The target is a DUF86 domain-containing protein from an unclassified member of the Elusimicrobiota. The site lies across neighbouring helices and a short loop, where exposed hydrophobic side chains sit among charged ones. The binder is a nanobody, numbered sequentially along its chain rather than by an antibody scheme. All structures and binding changes described here are computational predictions, not experimental observations.

Target sequence: MLDRERILAKSGELERYLKELDEVFPANIEEYKKIEKKRSCERILQLIIECLIDIAKLFVKNLRLGIPSGENDLLKKLSEAKVLSASSAAALQSMRGFRNILIHDYADVDDALVFKYVMENSGDFDKIRREFLEFLKNGK

Starting nanobody: EVQLVESGGGLVQAGGSLGLSCSASGLNIKKSMMGWYRQAPGKQREFVARILNEYMYKYADTVKGRFTISRDNAKNTVYLQMNSLKPEDTAVYYCSSQDVNFNQYWGQGTLVTVSS

In silico complex, binder last:
Amino acid sequence: MLDRERILAKSGELERYLKELDEVFPANIEEYKKIEKKRSCERILQLIIECLIDIAKLFVKNLRLGIPSGENDLLKKLSEAKVLSASSAAALQSMRGFRNILIHDYADVDDALVFKYVMENSGDFDKIRREFLEFLKNGK
Amino acid sequence: EVQLVESGGGLVQAGGSLGLSCSASGLNIKKSMMGWYRQAPGKQREFVARILNEYMYKYADTVKGRFTISRDNAKNTVYLQMNSLKPEDTAVYYCSSQDVNFNQYWGQGTLVTVSS
Repeated sequence: MLDRERILAKSGELERYLKELDEVFPANIEEYKKIEKKRSCERILQLIIECLIDIAKLFVKNLRLGIPSGENDLLKKLSEAKVLSASSAAALQSMRGFRNILIHDYADVDDALVFKYVMENSGDFDKIRREFLEFLKNGK
Repeated sequence: EVQLVESGGGLVQAGGSLGLSCSASGLNIKKSMMGWYRQAPGKQREFVARILNEYMYKYADTVKGRFTISRDNAKNTVYLQMNSLKPEDTAVYYCSSQDVNFNQYWGQGTLVTVSS
């Protein structure tokens, strides 16, 4: 049985992070290179990805899809259960890899890495959120 | 090879409206962060608005609530709807793009004059 209230609460948290990202994400790379903007974007992006993974875990637990052997298995279970499309599951798998880069405390993280990542991938954050909510709306 | 061409500028009285458009060629606006900047005489070019996707669009504080950025991916065109125009909005308006390889492109600009 789906814990609709907890999933909806996590979706609301995600929506706040997406709005925060939009507020701080600059209009060009030169503005992004300011250390303040870079660090804000990095932290918000990490929170977005963690929130998406938390929602994914709630679905696996609530739908009783078994205990995943790892995050790859988590996403496979969601795709097989049609909680996420194959493309969205693949996108979330890629985001997990990027989160691991953000978690490591390296002084030499490419200045433009997060800027390029948001440019290329930000449309998928909301797409995945919508797929989660659509599944929730349709029951099961 | 990349070309951004602005149109829609002109003379308008204060309180009026104008719509600008920016036709792009040599790049795909869906894969770019598109934006509008403006430069009044004797001033530095300043940010007006940018759009990356339907959930990521940002405005300068001076134009919030009056200006709307949008795009039509099928026409490869970006728009700026300017309402409630003020004399201080008088400037040359430039379309810009920023791609994932950090290349930035500019149009030639279109003049907007707001008379009091």

In the starting model, M33 of the nanobody's CDR1 rested against the target's F25, A27, F115 and M119. In CDR2, R50 formed a salt bridge with the target's D22 and N53 hydrogen-bonded to its S122, while CDR3 covered the surface around its I29 and F115. Each variant was built on the current lead, initially this design, and compared with it. Substitutions always refer to the nanobody.

The first variant combined Y55W in CDR2 with Q98L and V100A in CDR3, and its predicted affinity was higher. Y55 had leaned on the target's D126 and R130. The larger tryptophan lay against L18, S122, F125 and D126 and hydrogen-bonded to the S122 backbone, a plausible use of both its broad ring and its NH group. The nanobody's L98 gave up glutamine's hydrogen bond to the target's I29 backbone and sat against N28 and F115. Its A100 kept valine's contacts with M119 and E120 and added K116. The credit could not be divided among the three, and all were carried forward.

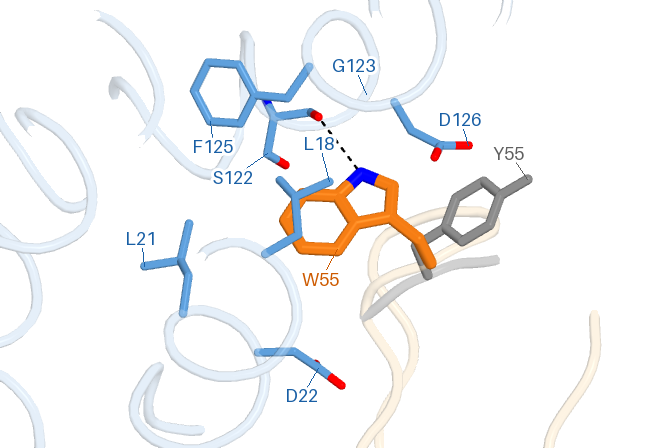
Y55W beside the target's L18, S122, F125 and D126, with the old side chain in gray, the new one in orange and target residues in blue. The close-ups each come from a single predicted structure, whose polar contacts are dashed; the text goes by what most predictions agree on, which may be fewer bonds.

E54Q, in CDR2, left predicted affinity about the same. The glutamate had formed a salt bridge with the target's R130 but also sat near the negatively charged D126, whereas neutral glutamine only grazed R130. Losing an attraction and a repulsion together may have roughly cancelled out. The lead kept E54.

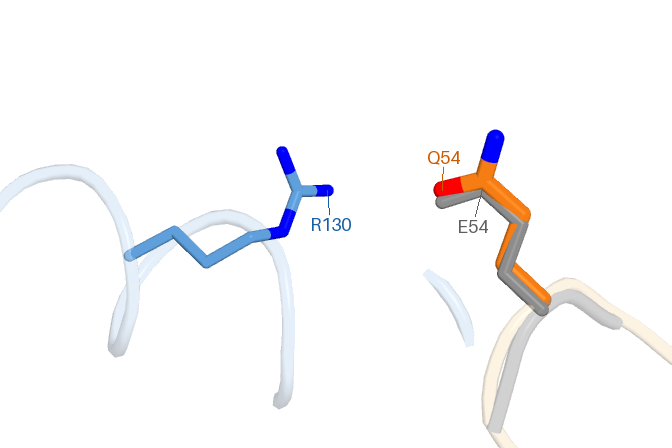
E54Q next to the target's R130.

With L52Y and N53L together in CDR2, predicted affinity was far lower. L52 had touched the target's M119, and N53 had hydrogen-bonded to S122. The variant could not be placed reliably on the target, so its new contacts were unknown. Tyrosine may have been too bulky, and a leucine side chain cannot form hydrogen bonds, but either could have been responsible. The pair was discarded.

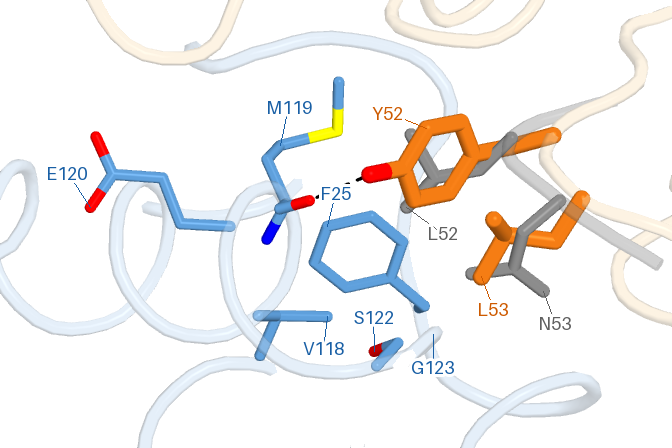
L52Y and N53L near the target's F25, V118, M119 and S122.

Combining W55R and M56V in CDR2 with F102Y in CDR3 gave a much lower predicted affinity, with no dependable model of the complex. In the lead, W55 had covered the target's L18 and F125, M56 had contacted L21, D22, F25 and V118, and F102 had lain against I29, A112 and F115. A charged arginine, a shorter valine and an added hydroxyl could each have disturbed these largely hydrophobic contacts. None was kept.

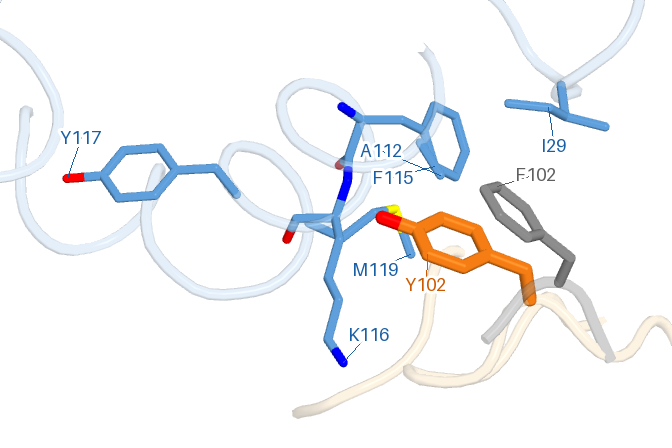
F102Y by the target's I29, A112 and F115, with the variant overlaid on the earlier design's pose.

K58R in CDR2, paired with N101D in CDR3, made predicted affinity higher. K58 had done little but sit near the target's similarly charged K37. Arginine kept that neighbour, but it also formed a salt bridge with E31 and hydrogen-bonded to the backbone of E23 and F25, as its broad guanidinium group is well equipped to do. The nanobody's N101 had only brushed the target's K116, and aspartate turned this into a salt bridge. The new charge pairs probably outweighed the accompanying loss of the bridge between the nanobody's E54 and the target's R130. This variant became the current lead.

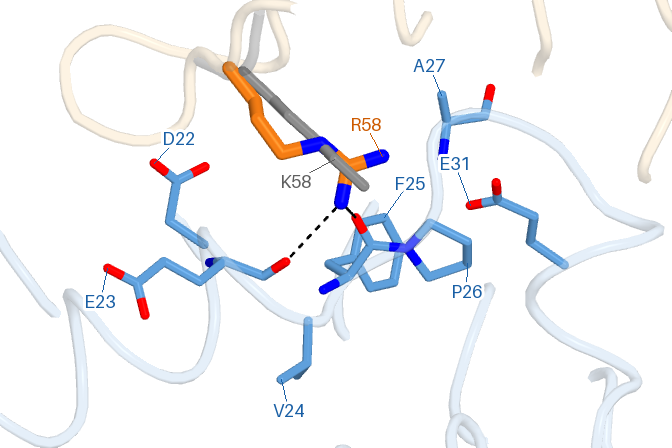
K58R alongside the target's E23, F25 and E31.

Predicted affinity was essentially unchanged by F102W. Like phenylalanine, tryptophan touched the target's I29 and F115, but it exchanged A112 for Y32. The larger ring seemed to shift the contact without improving it, and F102 stayed for the next variant.

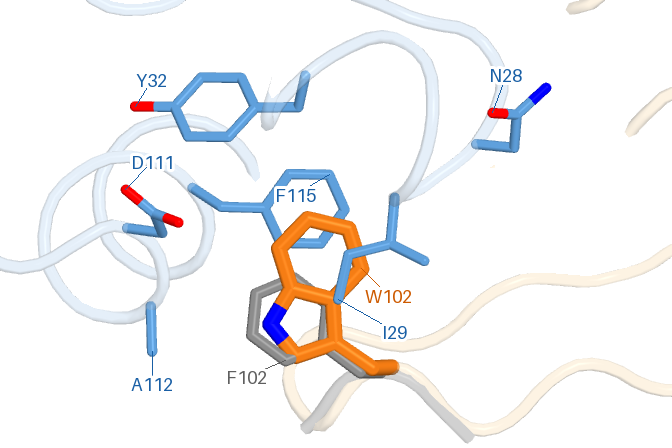
F102W among the target's I29, Y32, A112 and F115.

For S32F in CDR1 together with R58W, predicted affinity was far lower. S32 had been in only faint contact with the target's M119, while R58 had held E31 and the nearby backbone. No trustworthy binding arrangement emerged. Tryptophan could not have kept the salt bridge, and phenylalanine may have crowded a spot that suited serine. Both substitutions were dropped.

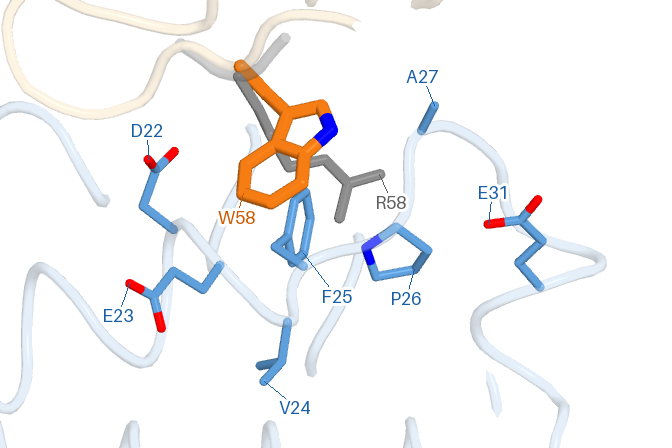
R58W near the target's E23, F25, A27 and E31.

F102L on its own yielded a higher predicted affinity. Leucine let go of the target's I29 and A112, kept F115 and reached Y32. Elsewhere, the nanobody's framework residue Y37 regained a hydrogen bond to the target's N28, and its Q104 settled against I29. Since tryptophan had also reached Y32 without benefit, the likelier explanation was that a smaller hydrophobic side chain let its neighbours fit better. L102 joined the lead.

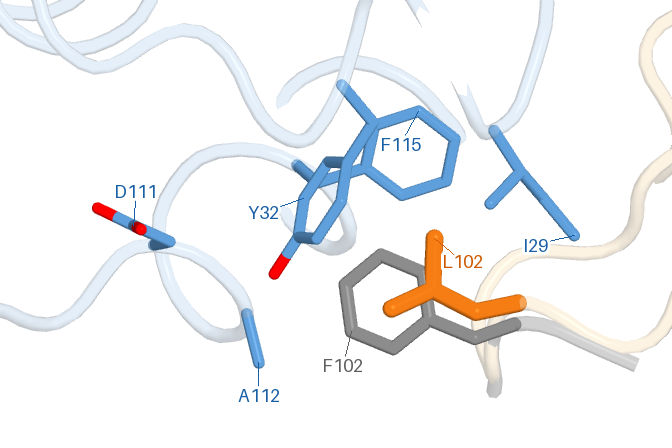
F102L with the target's I29, Y32, A112 and F115.

A variant carrying N53L, R58P and D101N had a sharply lower predicted affinity and no reliable placement on the target. It removed the side chains that hydrogen-bonded to the target's S122 and formed salt bridges with E31 and K116. Proline might also have strained the CDR2 backbone. With so much changed at once, no single cause could be identified, and the lead stood.

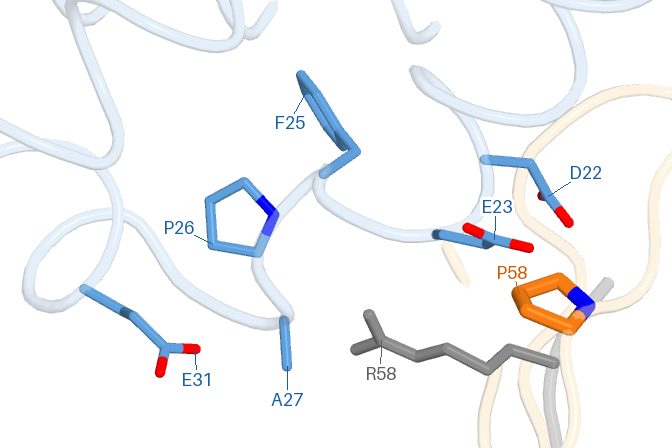
R58P facing the target's E23, F25 and E31.

M33I, in CDR1, made no appreciable difference to predicted affinity. Isoleucine met the same target residues as methionine: F25, A27, F115 and M119. The nanobody's L52 gained a contact with F25 and its Q104 a hydrogen bond to the I29 backbone, without evident benefit. This hydrophobic patch apparently accepted either side chain, and M33 was retained.

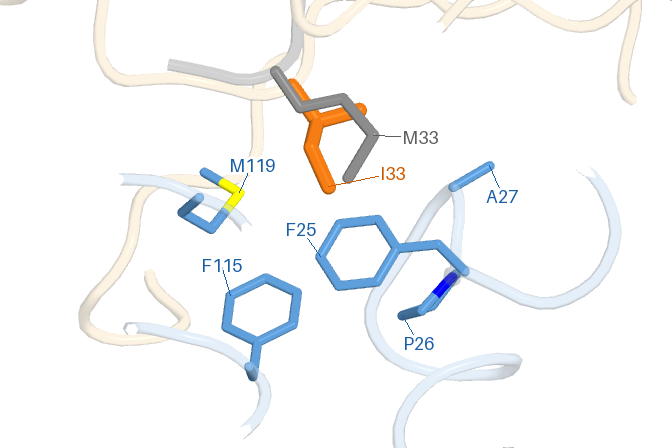
M33I against the target's F25, A27, F115 and M119.

Predicted affinity was lower with A100W. Alanine had sat against the target's K116 and M119, whereas tryptophan lay on M119 and E120 and hydrogen-bonded to the M119 backbone. The nanobody's L98 and L102 picked up contacts too, but its M33 lost M119 and its Y37 lost the hydrogen bonds to A27 and N28. The bulky ring may have nudged the nanobody out of position, so that local gains cost more elsewhere. Alanine stayed.

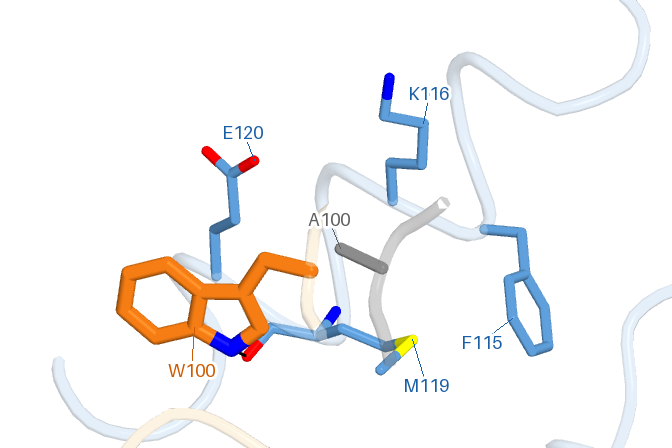
A100W beside the target's K116, M119 and E120.

R58L with D101E brought predicted affinity much lower. Leucine only skimmed the target's E23, F25 and A27, giving up arginine's backbone hydrogen bond and its bridge to E31. Glutamate kept aspartate's charge yet made no lasting contact with the target, suggesting that the K116 bridge depended on side-chain length too. The nanobody's Y37 hydrogen bonds and the contact between its M33 and the target's M119 also disappeared, while L98 and L102 gained contacts. Neither substitution was adopted.

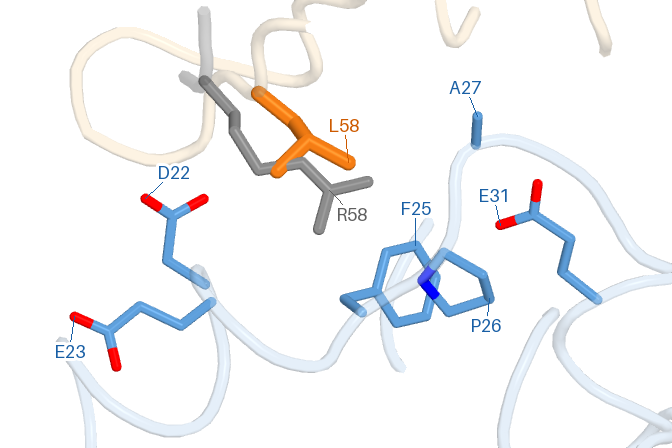
R58L close to the target's E23, F25, A27 and E31.

The conservative substitution L52V led to a lower predicted affinity. Valine kept leucine's contact with the target's M119 and added F25, and the nanobody's M33 and R50 both reached the target's P26. In CDR3, however, A100 lost M119 and Q104 lost I29. The shorter side chain may have shifted the interface at CDR3's expense, though the contacts did not clearly explain the result. The lead kept leucine.

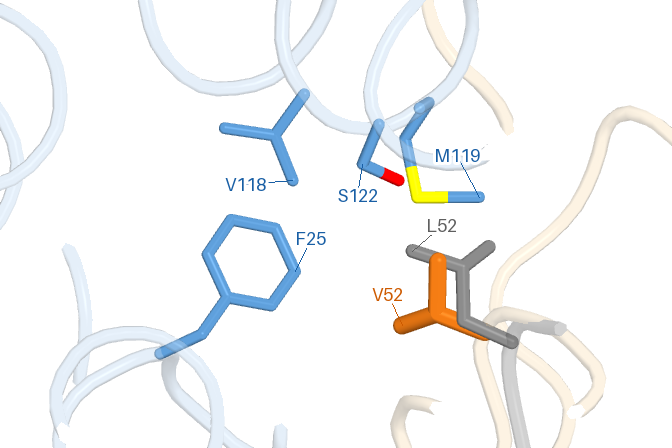
L52V near the target's F25, V118 and M119.

When R50K and M56K in CDR2 were joined by Q104I in CDR3, predicted affinity was far lower, and the complex could not be modelled with confidence. R50 had bridged to the target's D22 while hydrogen-bonding to the D22 and F25 backbone, a network that lysine would struggle to reproduce. M56K put a charge where methionine had touched the target's F25 and V118, and Q104I altered a side chain resting on I29. The effects could not be separated, and all three were set aside.

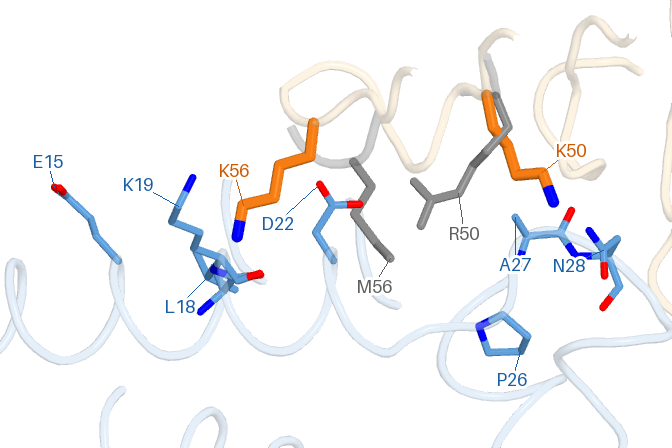
M56K and R50K near the target's L18, D22, P26 and A27, with the variant overlaid on the earlier design's pose.

W55M plus R58T also had a much lower predicted affinity. Methionine still touched the target's L18 and D126 but lost tryptophan's contact and hydrogen bond with S122. Threonine hydrogen-bonded to D22 in place of arginine's links to E23 and E31. The nanobody's Y37 also lost its hydrogen bonds, and its R50 no longer rested on the target's A27. The smaller side chains seemingly held the site less securely, and the lead was unchanged.

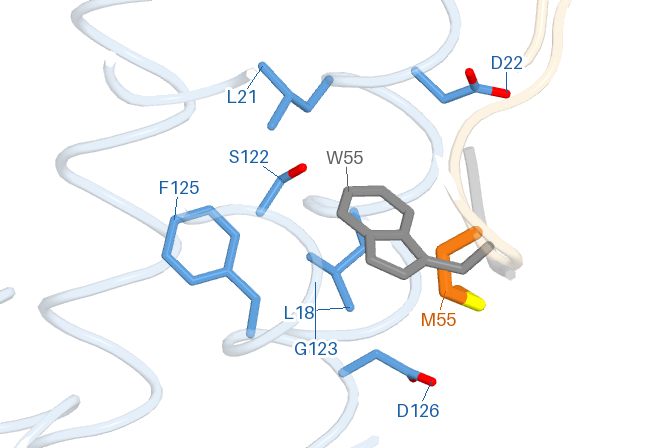
W55M by the target's L18, S122, F125 and D126.

Y57E, in CDR2, left predicted affinity far lower. Tyrosine and glutamate alike made only slight contact with the target's D22, so direct contacts explained little. A new negative charge near that aspartate may have been repelled, or the tyrosine may have supported the shape of CDR2. Farther away, the nanobody's Y37, L102 and Q104 lost their respective contacts with the target's N28, Y32 and I29. Y57 was kept.

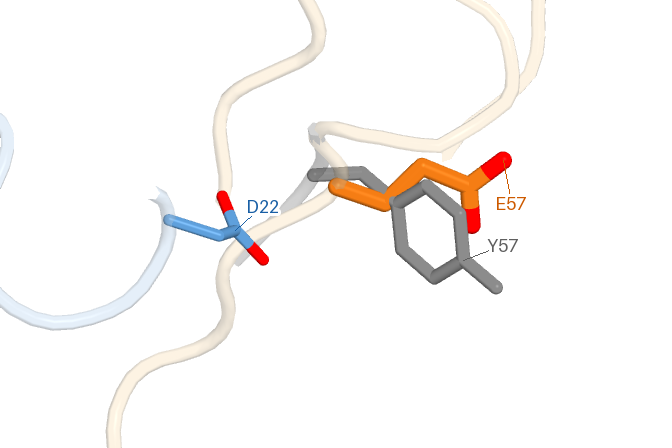
Y57E next to the target's D22.

The best design overall was the lead established by F102L, which carried Y55W, K58R, Q98L, V100A, N101D and F102L. Its predicted affinity was far higher than that of the starting nanobody, and its interface was modelled with confidence.

Final nanobody: EVQLVESGGGLVQAGGSLGLSCSASGLNIKKSMMGWYRQAPGKQREFVARILNEWMYRYADTVKGRFTISRDNAKNTVYLQMNSLKPEDTAVYYCSSLDADLNQYWGQGTLVTVSS

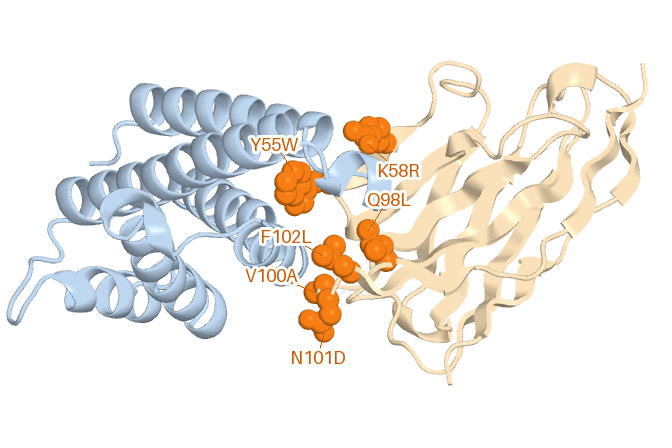
The final complex, with the target in pale blue, the nanobody in pale orange and side chains that differ from the start as orange spheres.

For this target, the predictions favor medium-sized hydrophobic side chains over the patch formed by its F25, I29, F115, V118 and M119. On the nanobody, that means methionine or isoleucine at 33, leucine at 52 and 102, and a small residue such as alanine at 100, with M56 and L98 completing the cover. Tryptophan appears well suited to position 55, where it lies on the target's L18 and hydrogen-bonds to the S122 backbone.

Around that patch, the predictions favor matched polar partners: the nanobody's R50 with the target's D22, R58 with E31, D101 with K116, N53 with S122, and Y37 with A27 and N28. Support for these pairs, and for W55, M56 and L98, comes from modelled contacts and combined substitutions, so their individual worth is uncertain. The charge at 54 appears dispensable. The clearest things to avoid are tryptophan at 100, valine at 52 and glutamate at 57, and replacing R58 looks risky, since every variant that did so had a far lower predicted affinity.